The surface that this nanobody covered on the circadian clock protein KaiB, from a Deltaproteobacteria bacterium, comprised a β-strand, the helix beside it and nearby loops. It mixed hydrophobic side chains with charged ones and offered exposed backbone for hydrogen bonding. All structures and outcomes here were computed rather than measured, with each effect resting on how a prediction rated the interface.

Target sequence: MEGHANGKEGHLLRMRLFVAGNQPNSRLARETLERIWQEHLRDRCVLEVVDVLEDFRPALEEKVFVAPTLVIYEASSQIRLVGSLSEPSRLLNLLGIQGEAKRA

Starting nanobody: QVQLVESGGGLVQAGGSLRLSCAASGSISNFWSMGWYRQAPGKQRELVAAITSGGSTYYADSVKGRFTLSRDNAKNTVYLQMNSLKPEDTAVYYCNVNNGTAYWGQGTQVTVSS

Residues are numbered sequentially along each chain, not by an antibody scheme. At the start, the binder's W32, in CDR1, lay against target L33, E34, W37, L47 and V49. CDR2 met target L12, W37, R42, D43 and V46, while CDR3 reached R30, E48 and V49. In the binder's framework, Y37 touched target E48 and L47 touched target R14. Each variant was built on and compared with the reference, the best design up to that point.

### Variant 1: S56→E

The binder's S56, in CDR2, rested against target L12. The S56→E variant was predicted to bind about as well as the reference, which stayed in place. Glutamate kept the L12 contact and also touched target D43, but binder T52 lost its hydrogen bond to the backbone of target R42. The gain and loss may have offset each other.

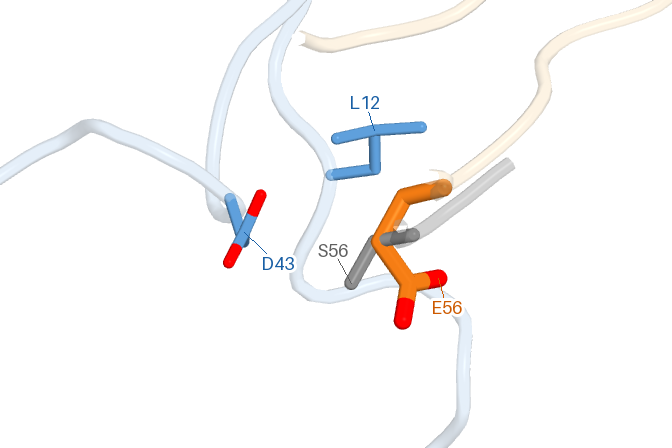
S56→E beside target L12 and D43, with the old side chain gray, the new one orange and target residues blue. The close-ups each come from a single predicted structure, whose polar contacts are dashed; a bond that most other predictions lack is treated as absent in the text.

### Variant 2: G100→P

G100, in the binder's CDR3, made a backbone hydrogen bond to target R30. When G100→P was modeled, the complex was stabilized, and this variant became the reference. Proline kept the bond and added packing against R30, while binder W32 gained contact with target L17. The ring probably helped by supplying nonpolar surface and restricting the loop's motion.

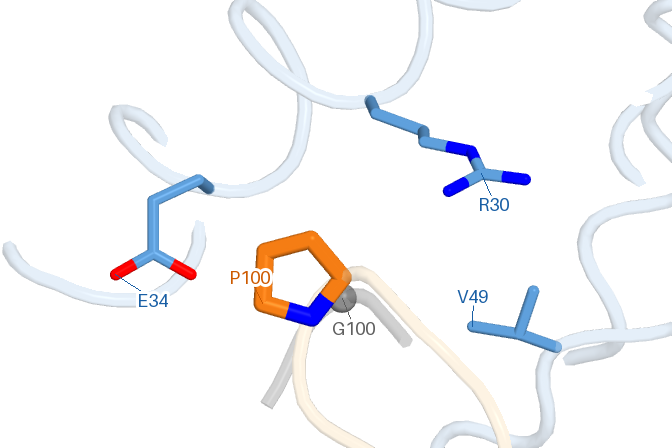
G100→P with target R30, E34 and V49.

### Variant 3: S29→F/P100→G/A102→Q

The binder's S29, in CDR1, had no consistent partner. In CDR3, P100 engaged target R30 and A102 touched target V49. S29→F/P100→G/A102→Q seemed to diminish predicted affinity sharply and was set aside. The variant could not be placed reliably on the target. It gave up the helpful proline, but the three effects could not be separated.

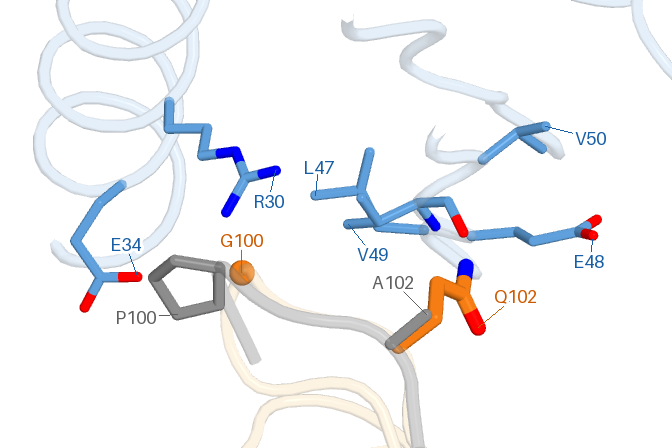
P100→G and A102→Q, overlaid on the reference pose, near target R30, E34, E48 and V49.

### Variant 4: N98→Y/T101→V/A102→V

In CDR3, N98 lay against target L47 and E48 and hydrogen-bonded to the backbone of V49. Binder T101 grazed target R30, and A102 touched V49. Applied to this binder, N98→Y/T101→V/A102→V was predicted to be highly detrimental, so the reference stood. No dependable binding geometry emerged. Replacing a small amide with an aromatic ring might have disrupted bonding to the strand, though either valine could also have contributed.

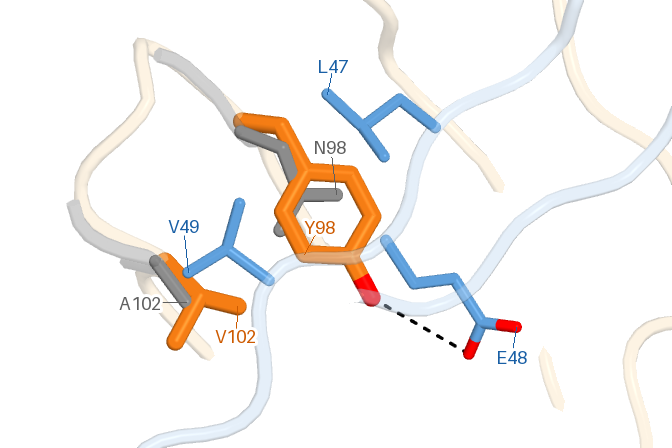
N98→Y and A102→V beside target L47, E48 and V49.

### Variant 5: F31→M/W32→Y/G55→L

The binder's W32 contacted target L17, L33, E34, W37, L47 and V49, with a hydrogen bond to E34. Binder F31 only brushed target W37, and G55 only brushed target D43. F31→M/W32→Y/G55→L yielded a binder expected to grip less firmly than the reference, and it was dropped. Its placement was uncertain. Tyrosine may have covered the hydrophobic patch less fully than tryptophan, but it was not tested alone.

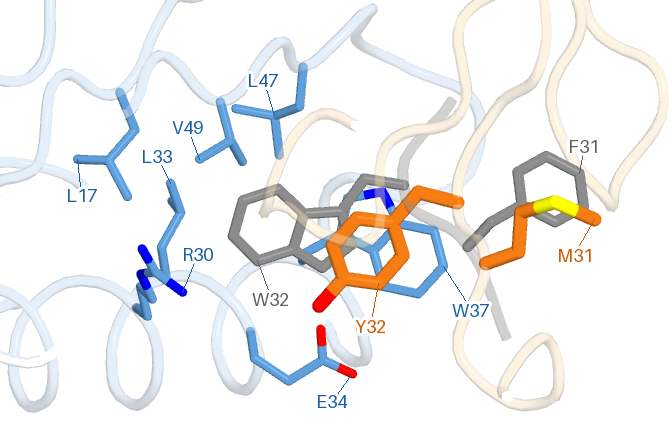
W32→Y and F31→M, overlaid on the reference pose, among target L17, L33, E34, W37, L47 and V49.

### Variant 6: A102→Q

The methyl group of binder A102 sat against target V49. The A102→Q variant was predicted to bind worse and was not kept. Glutamine formed a hydrogen bond to the V49 backbone, but binder W32 lost its contacts with target L17 and V49 and its bond to E34. The new polar contact apparently came at the expense of the tryptophan's fit.

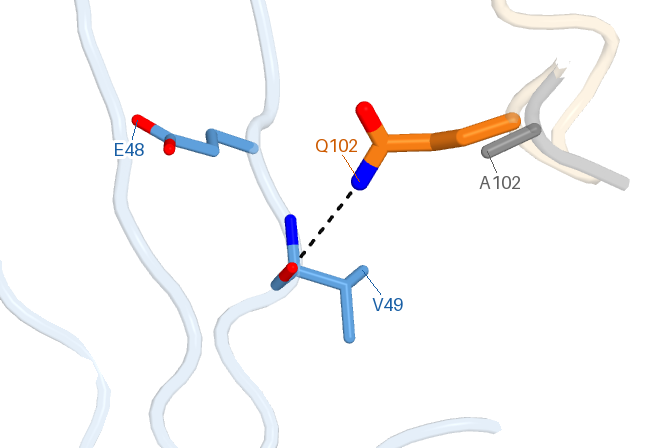
A102→Q beside target E48 and V49, with the old binder overlaid on the new pose.

### Variant 7: A50→I

A50, in the binder's CDR2, lay against V46 on the target strand. When A50→I was modeled, the complex was destabilized, leaving the reference unchanged. The prediction settled on no clear arrangement. Although isoleucine is a natural chemical partner for valine, its branched side chain probably needed more room than was available.

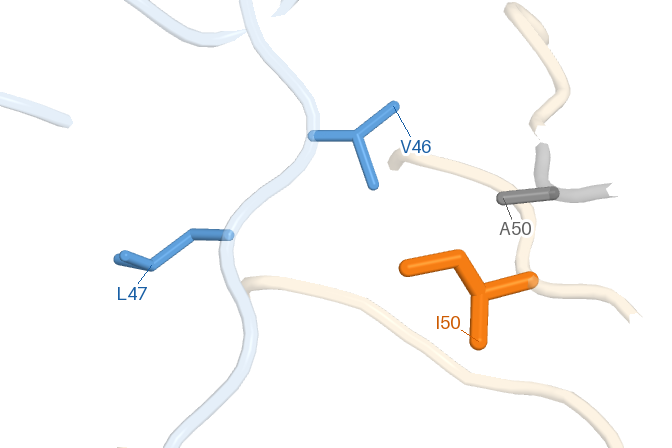
A50→I next to target V46 and L47.

### Variant 8: G55→T

G55, in the binder's CDR2, made only glancing contact with target D43. G55→T seemed to leave predicted affinity intact, and glycine was retained. Threonine brushed target K8 and D43 without engaging either closely, suggesting that there was space here but little for this side chain to gain.

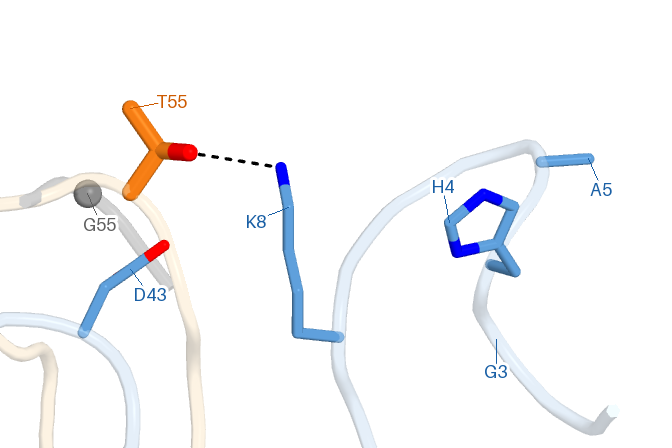
G55→T near target K8 and D43.

### Variant 9: T52→R/G55→S/S56→A

In CDR2, T52 touched target L12 and hydrogen-bonded to D43, G55 skimmed D43, and S56 leaned on L12. T52→R/G55→S/S56→A was predicted to be strongly detrimental to binding and was discarded. No trustworthy pose was found. Arginine could in principle pair with D43, but its bulk may have crowded the loop. Loss of the hydroxyl at position 56 was another possible cause.

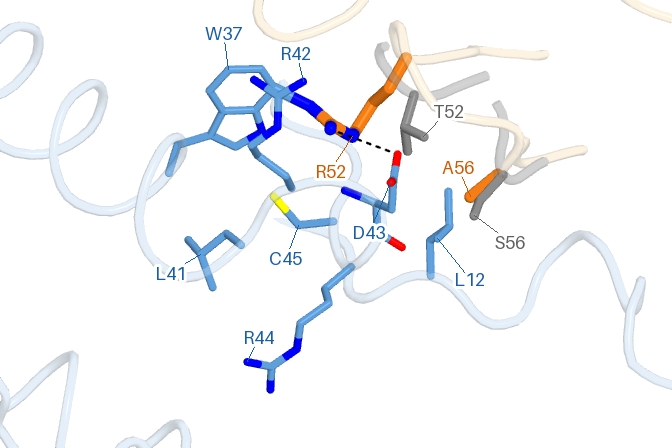
T52→R and S56→A near target L12, W37, R42 and D43.

### Variant 10: P100→V

The binder's P100 packed against target R30 and bonded to it through the backbone. P100→V yielded a binder expected to hold the target less firmly, so proline stayed. Valine preserved the hydrogen bond but lost the packing, and binder W32 no longer reached target L17. Nonpolar character alone seemed insufficient, and the proline ring's shape probably mattered.

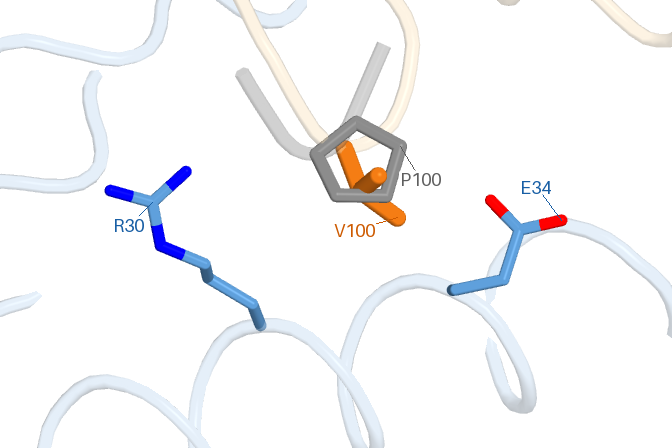
P100→V with target R30 and E34.

### Variant 11: T52→H

Binder T52 lay against target L12 and formed a hydrogen bond with D43. The T52→H variant was predicted to bind much worse and was rejected. Its position on the target was unresolved. As a single substitution, it supported the inference that a large side chain fit poorly at 52, even one capable of hydrogen bonding.

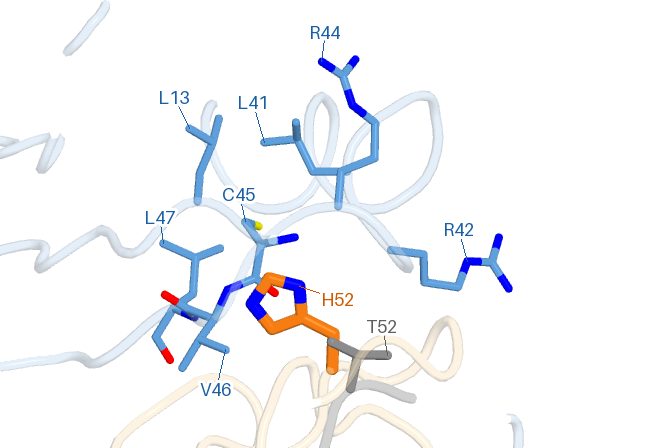
T52→H, overlaid on the reference pose, near target L41, R42, C45 and V46.

### Variant 12: P100→R

The binder's P100 contacted only R30 on the target. When P100→R was modeled, the complex was stabilized, and the variant became the reference. Arginine kept the backbone bond to R30, formed a salt bridge with target E31 and lay against E34. Binder T101 gained a hydrogen bond to R30, although W32 lost target L17. A long, positive side chain likely suited the acidic residues on this helix.

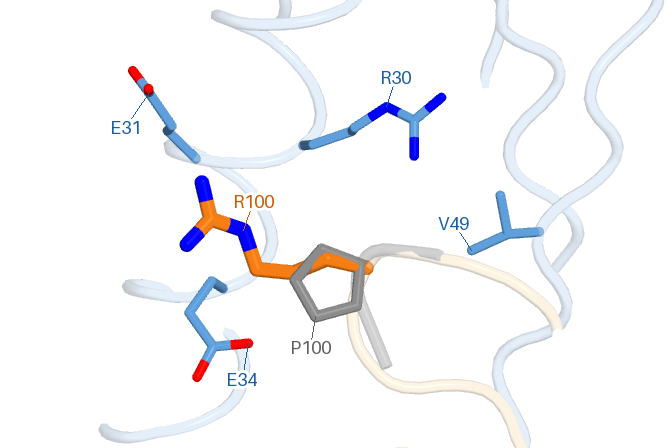
P100→R with target R30, E31, E34 and V49.

### Variant 13: S33→F/N98→A/A102→D

Binder S33, in CDR1, touched target V46 and hydrogen-bonded to the backbone of L47. N98 contacted target L47 and E48 and bonded to the backbone of V49, a residue that A102 also touched. S33→F/N98→A/A102→D seemed to reduce predicted affinity greatly and was not adopted. The complex had no well-defined geometry. Two side chains that bonded to the strand were gone, and a negative charge had been introduced near target E48. Any of these changes could have hurt.

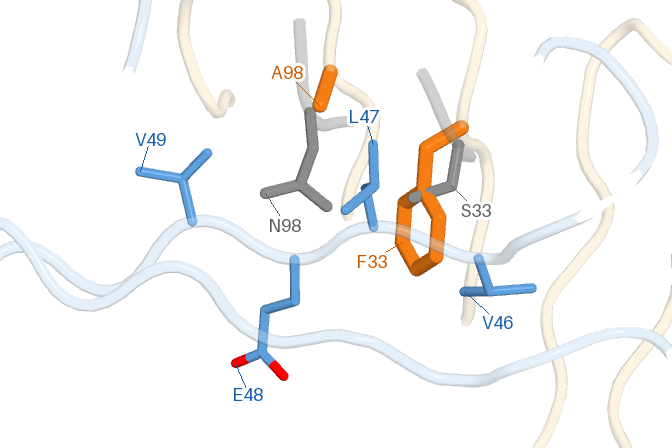
S33→F and N98→A, overlaid on the reference pose, along target V46, L47, E48 and V49.

### Variant 14: S56→D

In the current reference, binder S56 touched target L12 and hydrogen-bonded to D43 through both backbone and side chain. S56→D was predicted to be detrimental, and serine remained. Aspartate kept L12 and gained a salt bridge with target K8, but lost the bonds to D43. Its short side chain may have held negative charge too close to D43. The longer glutamate had been tolerated, though in a design without those bonds to lose.

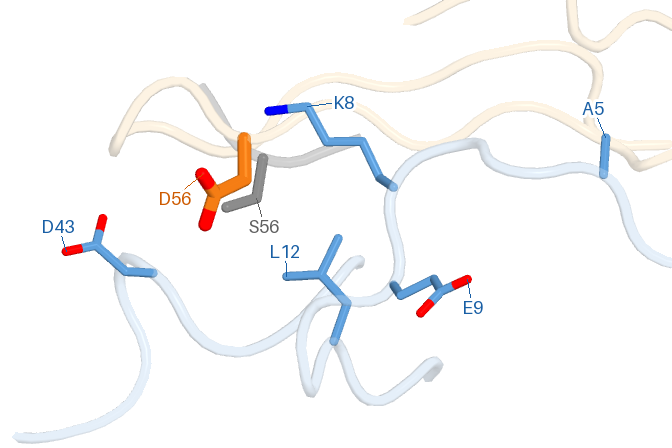
S56→D near target K8, L12 and D43.

### Variant 15: A102→Q

Binder A102 still touched target V49, now in a design carrying R100. Here A102→Q yielded a binder expected to grip far less firmly, and the reference held. Glutamine both contacted V49 and bonded to its backbone. However, binder S33 lost target V46, T52 lost target L12, and N98 lost target L47. Accommodating glutamine again appeared to loosen contacts elsewhere.

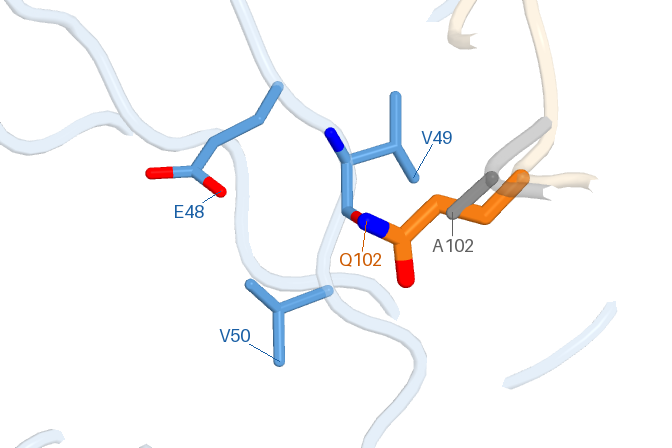
A102→Q beside target E48, V49 and V50.

### Variant 16: T52→G/R100→G/A102→Q

Binder T52 contacted target L12 and D43, with a hydrogen bond to the latter. R100 engaged target R30, E31 and E34, and A102 touched V49. The T52→G/R100→G/A102→Q variant was predicted to bind much better and became the reference.

The nanobody shifted on the target. G52 only grazed L12 and D43, and G100 had no lasting contact, while Q102 lay against E48 and V49 and bonded to the V49 backbone. Binder Q44 gained contact with target P58, binder L47 with target V46, and S53 bonded to target R42. In exchange, W32 lost target V49, and S33 and Y37 lost their hydrogen bonds to target L47 and E48, respectively. The glycines may have allowed a seating that accommodated glutamine, but no single substitution could be credited.

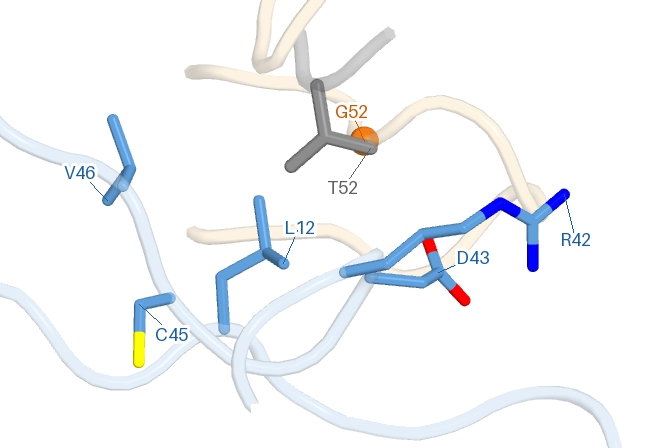
T52→G with target L12, R42, D43, C45 and V46.

### Variant 17: N98→G

In the shifted pose, binder N98 hydrogen-bonded to the backbone of target L47. When N98→G was modeled, the complex was severely destabilized, so asparagine was kept. No credible pose remained. Glycine removed the bonding amide and probably made CDR3 more flexible, either of which could explain the loss.

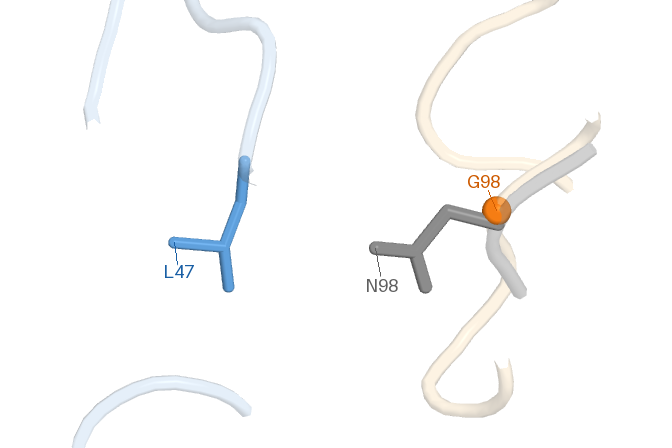
N98→G beside target L47.

### The resulting design

The best design overall was variant 16, which differed from the start only by T52→G/A102→Q, since position 100 had returned to glycine. Its interface was predicted with confidence, and its computed binding was far better than that of the starting nanobody.

Final nanobody: QVQLVESGGGLVQAGGSLRLSCAASGSISNFWSMGWYRQAPGKQRELVAAIGSGGSTYYADSVKGRFTLSRDNAKNTVYLQMNSLKPEDTAVYYCNVNNGTQYWGQGTQVTVSS

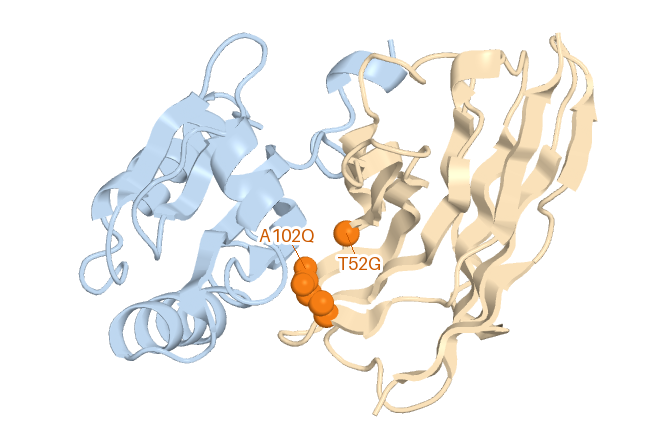
The whole final complex, with the target pale blue, the binder pale orange and side chains that differ from the start as orange spheres.

### What the predictions favored

Along the target strand, the predictions favored polar side chains that could bond to exposed backbone: binder N98 to target L47, and Q102 to V49. Every variant that replaced N98 fared much worse, whereas glutamine at 102 appeared in an improved design only together with G52 and G100. Small residues at binder 33 and 50 lay against target V46, and W32 provided a broad aromatic face for target E34 and W37.

In CDR2, the favored design had glycine at 52, with S53 bonding to target R42 and G54, G55 and S56 bonding to D43. Binder T57 paired backbone to backbone with target L12, and Y58 covered L12 and R14. The framework contributed too: Y37 touched target E48, R45 formed a salt bridge with it, Q44 met target P58 and E61, and L47 met target R14 and V46.

The predictions argued against added bulk at binder 50 and 52, aspartate at 56, and glutamine at 102 on its own. At 100, proline and especially arginine were favored before the pose shifted, yet the best design made no steady contact there. Overall, they favored a compact CDR2 and a close fit along the strand, and a new hydrogen bond or salt bridge was no assurance of improvement when it displaced existing contacts.